Target, an iron-containing redox enzyme family protein from an unclassified Streptomyces (possibly one domain of it): MQRVIETAGTRARAAGHDSVGEGLVKHARGETGHDLLMVDDARSTASFLGAKGGVVLDTEDILKNAAALVSAARYNALFERLSGGDEPVCTVAALYEMEQLSAGFAVDLVANCRRTMDDDPTRFTFLDEHVVVDVGHIALDRRMLETALTDRPQLLDAMVEAGTEVLASYAGFGGECLELARADLAADAGH

Starting design, a 64-residue minibinder: VKINELTALAFILRAAARINSVDEFEDFIDDPFDDHAERLDDDDDPRVREFTRKRADYYFDSID

The two are predicted to dock like this:
Amino acid sequence: MQRVIETAGTRARAAGHDSVGEGLVKHARGETGHDLLMVDDARSTASFLGAKGGVVLDTEDILKNAAALVSAARYNALFERLSGGDEPVCTVAALYEMEQLSAGFAVDLVANCRRTMDDDPTRFTFLDEHVVVDVGHIALDRRMLETALTDRPQLLDAMVEAGTEVLASYAGFGGECLELARADLAADAGH
Amino acid sequence: VKINELTALAFILRAAARINSVDEFEDFIDDPFDDHAERLDDDDDPRVREFTRKRADYYFDSID
Repeated sequence: MQRVIETAGTRARAAGHDSVGEGLVKHARGETGHDLLMVDDARSTASFLGAKGGVVLDTEDILKNAAALVSAARYNALFERLSGGDEPVCTVAALYEMEQLSAGFAVDLVANCRRTMDDDPTRFTFLDEHVVVDVGHIALDRRMLETALTDRPQLLDAMVEAGTEVLASYAGFGGECLELARADLAADAGH
Repeated sequence: VKINELTALAFILRAAARINSVDEFEDFIDDPFDDHAERLDDDDDPRVREFTRKRADYYFDSID
């Protein structure tokens, strides 16, 4: 994700959108290492499940095999298309919607995990930090969206389409995770 | 290994669904999306407000 957002920023600057392009590069810097931090939270979750006994999950095997999620591929393809397309500033609309949704979702997810898994404050560290620090990213994305729509009002419909598509991709991701969870439970019952 | 943020989040969600009950957890997944999609941004900028309203309309037209 960091590389794709940075590409959108550099291409937007090259096309004369210096303010929005610089904002995208700044946002990309804030994404450094987020994949590794989320993996740490996934490993912490697996450690909790292993400590409870019962079904032992091979976290590394699951993470490798889940890398081909259809919804994740759709999400990545959307961002590649926006950043590499004719109007890379439209990436701002997708980021705006994603950050707003993720901030609210992360709050609810951390609360659920602490109620049902482990109320240890050293777990879910990255998800919990997203709740606290996302305000800066949301404010940046809002300013970029305002600037882009002010400078290029003709892009409104393209930006609406981008925002709509990212929300649809996240809804598809939630559904895919539930289907995988149902398959996991069915496999457990069949043993 | 091709691990990314969404793959790791998917593992967390699968684990949470198994502990909570998948059917009960489905509402938990859907509610933030519905809340966000319904939310209109009360921003001072009329162009941001127009964007948010059009996006809400397009999103709800796109779901079956």

All structures here are generated by a model, and every effect on binding is predicted by scoring them, not measured.

## Variant 1: F25L, R47T and R55K

With F25L, R47T and R55K, the binder scores about the same as the starting design. In helix 2, F25 only grazes target N112 and L178, while leucine settles against L178. In helix 3, T47 keeps the arginine's contact with target L149. K55 preserves the salt bridge to target E97 and the contact with L167, though it no longer reaches G163. The main interactions survive, which probably explains the tie. The starting design remains the running best.

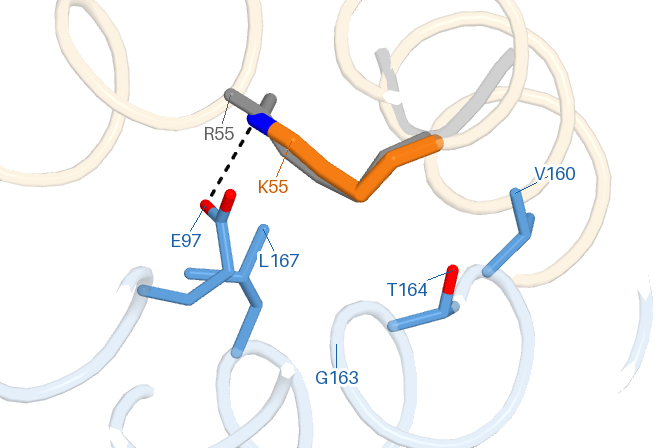
R55K beside target E97, V160, G163, T164 and L167, with the old side chain in gray, the new one in orange and target residues in blue. Here and below, any dashes link polar atoms that lie close in one sampled model; the text counts only contacts that most of the models share.

## Variant 2: A8F

A8F, in helix 1, leaves the score essentially unchanged. The alanine touches target M38 and V39, whereas the phenylalanine lies against target M38, D41, F126 and L127. Meanwhile, binder E5 and L9 lose contact with M38. The ring fits, but what it adds may be offset by what its neighbors give up. The mutation is not kept.

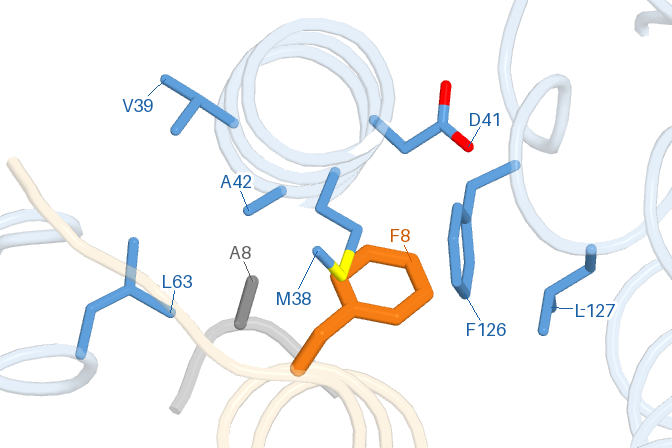
A8F with target M38, V39, D41, A42, L63, F126 and L127.

## Variant 3: F25T and V48I

The combination of F25T and V48I outperforms the running best in silico. T25 rests against target L178, replacing a large ring that made little contact. In helix 3, V48 touches target E146, and the longer isoleucine also reaches R142. Charged residues like these have nonpolar stretches that a hydrophobic side chain can cover. Either mutation could supply the gain, which comes despite a lost salt bridge between binder D41 and target R142. Both are carried forward.

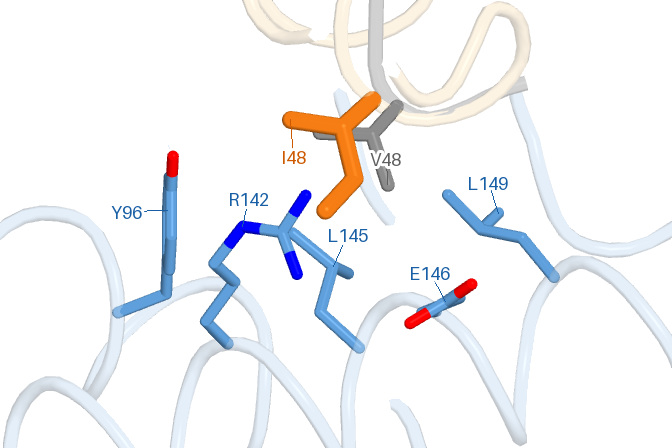
V48I with target Y96, R142, L145, E146 and L149.

## Variant 4: I48G and F51S

Introducing I48G and F51S gives a far poorer predicted binder. The model cannot place it reliably, so only the old contacts are informative. Binder F51 occupies a largely hydrophobic site formed by target A93, Y96, E97, L145, L156, M159 and V160, and I48 covers R142 and E146. Serine and glycine are too small to fill those spaces, and glycine also tends to destabilize helices. Helix 3 probably loses its anchor, though the blame cannot be divided. The running best stands.

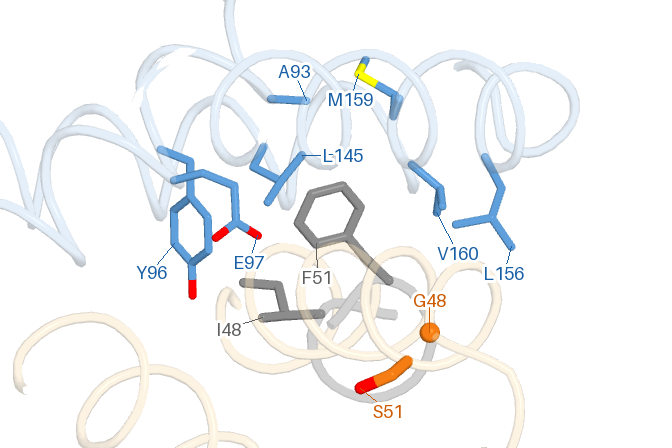
F51S and I48G, laid onto the earlier design's pose, with target A93, Y96, E97, L145, L156, M159 and V160.

## Variant 5: Y58K

With Y58K, the modelled interface improves. The tyrosine, in helix 3, touches target V160 and T164. Lysine keeps both contacts and adds a salt bridge to target E161. Its chemistry appears well matched to this surface, offering a hydrocarbon stem for the valine and a positive tip for the glutamate. As the only mutation, Y58K earns the credit and joins the running best.

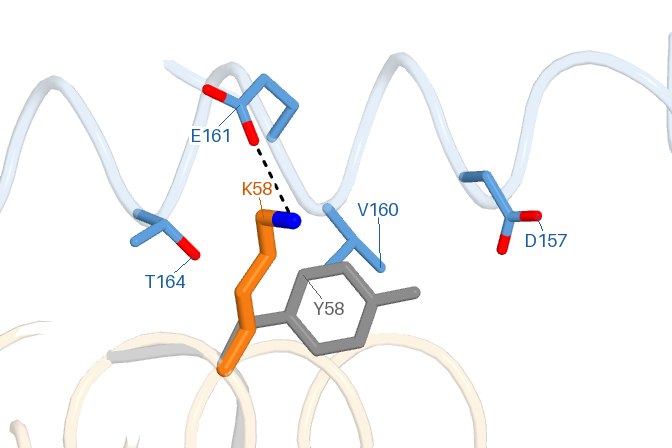
Y58K with target D157, V160, E161 and T164.

## Variant 6: L9N and P32T

The variant carrying L9N and P32T is inferior by the score. Binder L9, in helix 1, sits among target M38, F105 and F173, and asparagine retains only F173. In helix 2, threonine keeps the proline's contact with target F105 but loses G104. A polar amide among hydrophobic side chains is a plausible cause, although P32T may contribute. Neither mutation is kept.

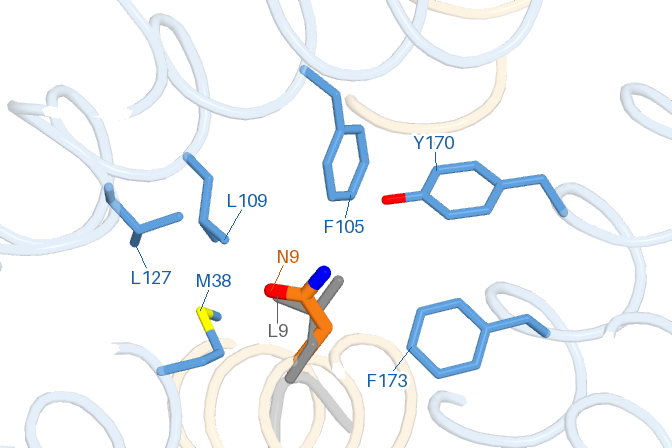
L9N with target M38, F105, L109, L127, Y170 and F173.

## Variant 7: A17H and R18Q

Together, A17H and R18Q underperform by a wide margin in silico. Near the end of helix 1, A17 hardly meets the target, while histidine presses against target L178 and A181. Q18 touches target L57, D184 and L185 and hydrogen-bonds to D184, but the arginine's salt bridge to D188 is gone. Binder L9 and L13 also lose target F105. The missing charge, or a bulky residue 17 shifting the helix, could outweigh the new contacts. The running best is unchanged.

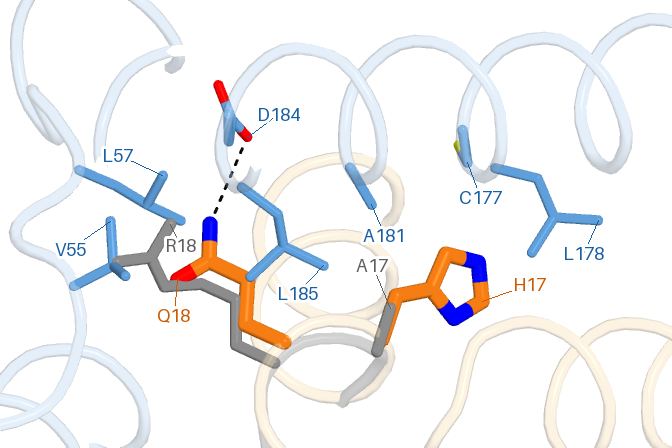
R18Q and A17H with target V55, L57, C177, L178, A181, D184 and L185.

## Variant 8: E5S

E5S makes no appreciable difference to predicted binding. At the start of helix 1, the glutamate touches target H34 and D35 and lies near the like-charged E31. Serine removes that apparent repulsion, hydrogen-bonds to D35 and touches M38. These changes look favorable, so the local contacts do not explain the tie. The running best keeps E5.

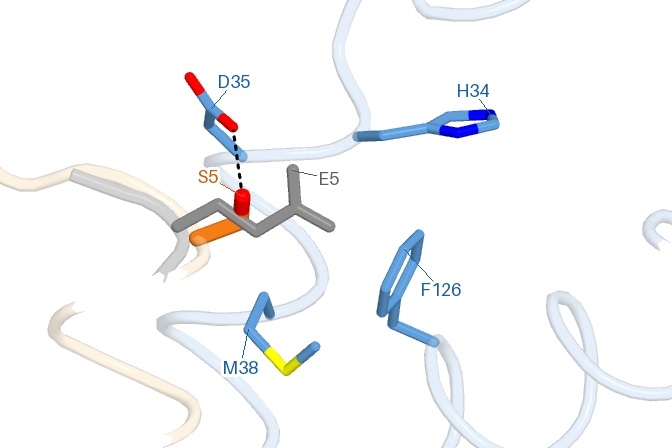
E5S with target H34, D35, M38 and F126.

## Variant 9: I29E, D41L and R55H

When I29E, D41L and R55H are combined, the modelled interface deteriorates sharply, and no dependable binding arrangement emerges. In the running best, I29 in helix 2 lies against target G174 and L178, the loop residue D41 hydrogen-bonds to target Y96, and R55 forms a salt bridge with target E97. Glutamate brings charge to a nonpolar patch, leucine cannot make the side-chain hydrogen bond, and histidine is shorter than arginine and usually neutral. Any of these could be damaging, and all are discarded.

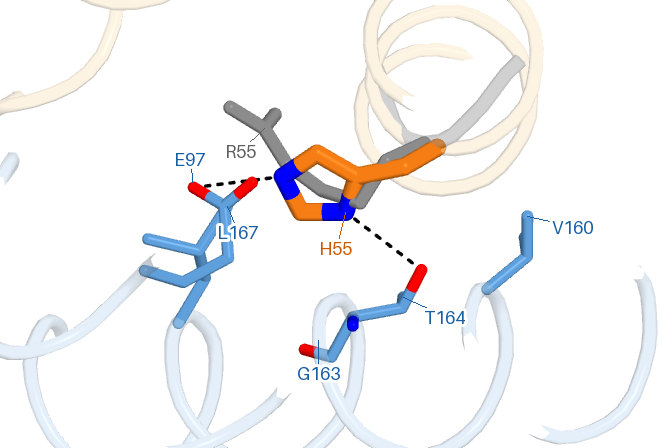
R55H with target E97, V160, G163, T164 and L167.

## Variant 10: I48Q and K54A

I48Q with K54A is far inferior by the score. The binder's position is again too uncertain for new contacts to be read. Glutamine replaces the hydrophobic side chain covering target R142 and E146. Alanine removes a lysine that lies along target L156 and V160 and pairs with D157. As with variant 4, the result suggests that helix 3 is important to the interface, without isolating either position. The running best stays.

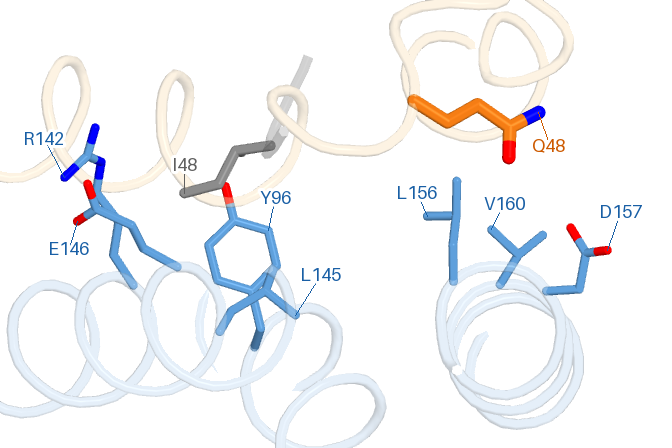
I48Q, laid onto the earlier design's pose, with target Y96, R142, L145, E146, L156, D157 and V160.

## Variant 11: E5K, R18E and R55K

The set E5K, R18E and R55K yields a much poorer predicted binder. K5 turns the like-charge encounter with target E31 into a salt bridge, and K55 retains the arginine's contacts, including the bridge to target E97. E18, however, gives up the bridge to target D188 and puts a negative charge beside D184. That reversal is the likeliest culprit, especially since R55K was tolerated in variant 1, but it is not tested alone. None of these mutations is kept.

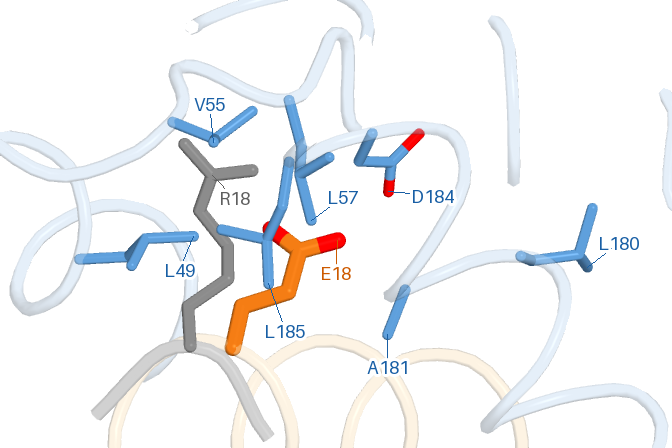
R18E with target L49, V55, L57, L180, A181, D184 and L185.

## Variant 12: A17I, F28Y and R55Q

With A17I, F28Y and R55Q, the design underperforms badly in silico. I17 reaches target L178 and A181, which the alanine did not closely engage. Y28, in helix 2, keeps target N112, adds D108 and hydrogen-bonds to R115. Q55 exchanges the salt bridge with target E97 for a hydrogen bond and loses L167. Binder L9 and P32 both lose target F105. The weaker pairing with E97 may matter, as may bulk at position 17, a feature shared with variant 7. The running best holds.

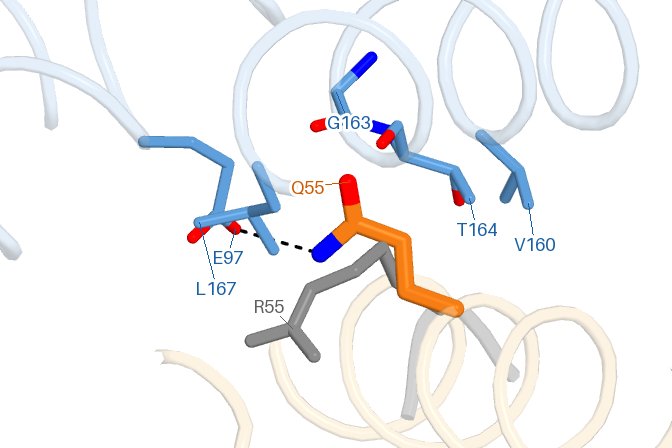
R55Q with target E97, V160, G163, T164 and L167.

## Variant 13: A8F, A10H and I19F

Adding A8F, A10H and I19F, all in helix 1, makes the design superior by the score. F8 trades target V39 for D41, L63, F126 and L127 while keeping M38. H10 retains the alanine's contacts with target L69 and F173 and extends to I62 and C177. F19 stays against target L49, T116 and M117 but loses F48. Binder N4 also gains a hydrogen bond to target N76.

Fuller packing around helix 1 is a reasonable explanation. Since A8F alone was neutral in an earlier background, the gain may come from the other mutations or from the combination. All three enter the running best.

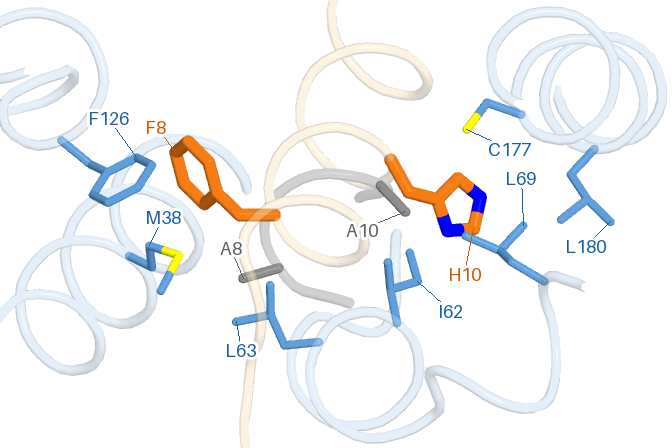
A8F and A10H with target M38, I62, L63, L69, F126, C177 and L180.

## Variant 14: H10Y

H10Y causes the modelled interface to deteriorate. Tyrosine keeps the histidine's contacts with target I62, L69, F173 and C177, and even adds L180. However, binder T7 loses its hydrogen bond to the backbone of target L63, and binder N4 leaves target Y75. The larger ring may nudge the start of helix 1 out of place, so that a local gain costs more elsewhere. H10 is retained.

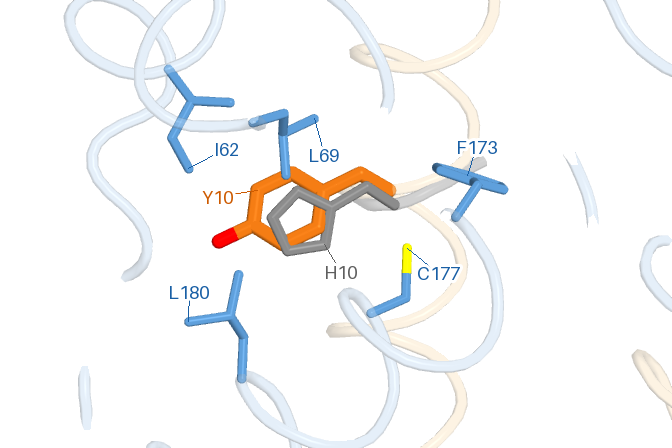
H10Y with target I62, L69, F173, C177 and L180.

## Variant 15: N4G and H36R

The pair N4G and H36R is markedly inferior by the score. In the binder's opening loop, N4 touches target Y75 and hydrogen-bonds to N76, whereas glycine merely brushes M38. In helix 2, R36 converts the histidine's hydrogen bond with target E97 into a salt bridge and keeps Q100 and L101. The loss at position 4 is the more visible cost, but arginine might also compete with binder R55 for E97. Both mutations are dropped.

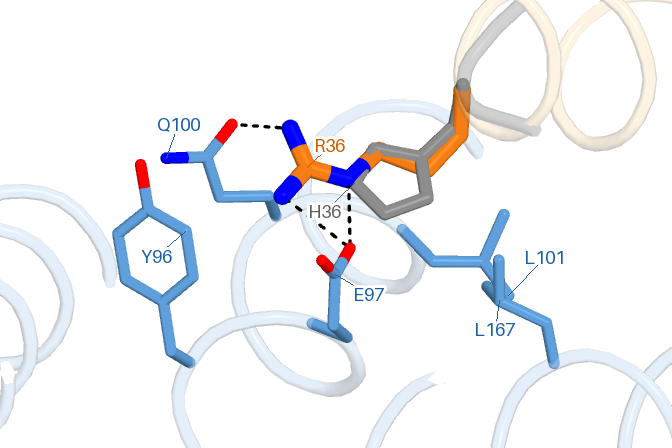
H36R with target Y96, E97, Q100, L101 and L167.

## Variant 16: V1M and L9D

V1M with L9D underperforms the running best in silico. At the binder's N-terminus, the contact shifts from target K64 to L63. D9 keeps target F173 and hydrogen-bonds to Y170, but loses the leucine's contact with F105. Placing a carboxylate among aromatic rings is probably costly, although this variant cannot rule out an effect of V1M. Neither is carried forward.

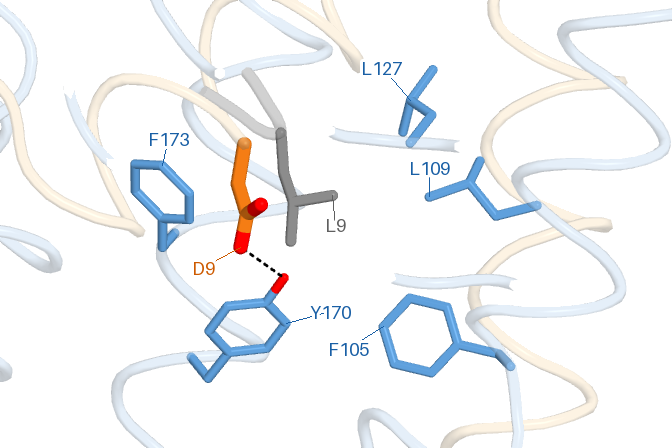
L9D with target F105, L109, L127, Y170 and F173.

## Variant 17: L9D

On its own, L9D gives a poorer predicted binder. Aspartate again gains a hydrogen bond to target Y170 and loses F105, while binder N4 and T7 lose interactions with target Y75 and L63. This mutation is therefore enough to lower the score without V1M. Together with the L9N variant, it suggests that the site favors a hydrophobic residue, and that a hydrogen bond does not repay the cost of stripping water from a charged group. L9 stays.

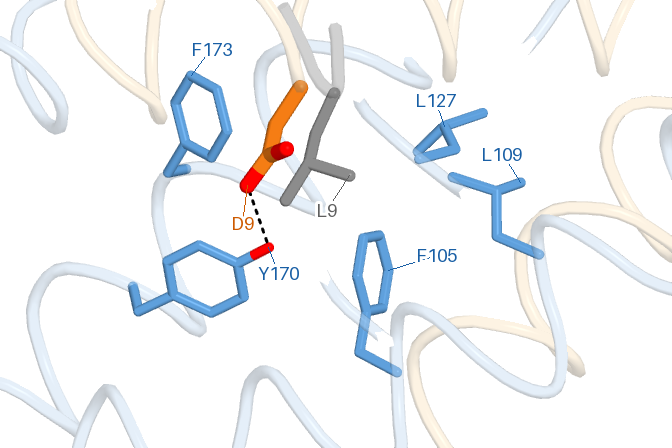
L9D as a single mutation, with target F105, L109, L127, Y170 and F173.

## The resulting design

The overall best is variant 13, which carries A8F, A10H, I19F, F25T, V48I and Y58K. It is a far better predicted binder than the starting design, and its interface is modelled with confidence.

Final sequence: VKINELTFLHFILRAAARFNSVDETEDFIDDPFDDHAERLDDDDDPRIREFTRKRADKYFDSID

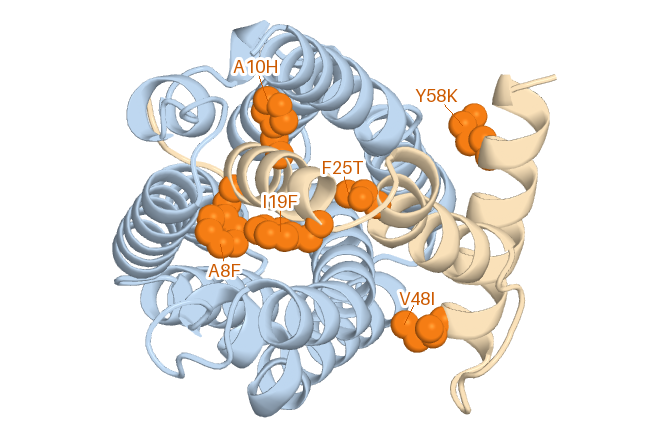
The whole final complex, with the target in pale blue, the binder in pale orange and the side chains that differ from the start as orange spheres.

## What this target wants from a binder

The predictions favor a largely hydrophobic face on helix 1. The best evidence is for leucine at binder position 9, against target F105 and F173. At position 10, histidine suits the space by target I62, L69 and C177 better than tyrosine does. F8, F19 and the unmutated F11 extend this face, though their individual benefits are not established. In helix 2, a small threonine at 25 suffices against target L178, and nonpolar I29 meets F105 and F173. Helix 3 appears to rely on aromatic F51, in the site around target Y96, L145 and V160, with hydrophobic I48 alongside.

Around these contacts, the predictions favor long, positive side chains facing the target's acidic residues. Binder K58 with target E161 is supported by a single mutation. Binder R18 with target D188, K54 with D157 and R55 with E97 are supported only by combined mutations, and lysine can apparently substitute at 55. Binder N4, hydrogen-bonded to target N76, also seems worth keeping.

The predictions argue against polar or acidic residues at position 9. More tentatively, they disfavor shrinking 48 and 51, adding bulk at 17, placing an acid at 29, and removing or reversing the charges at 18, 54 and 55. A new contact or salt bridge does not by itself ensure better predicted binding, so each mutation should also be judged by what the rest of the interface loses.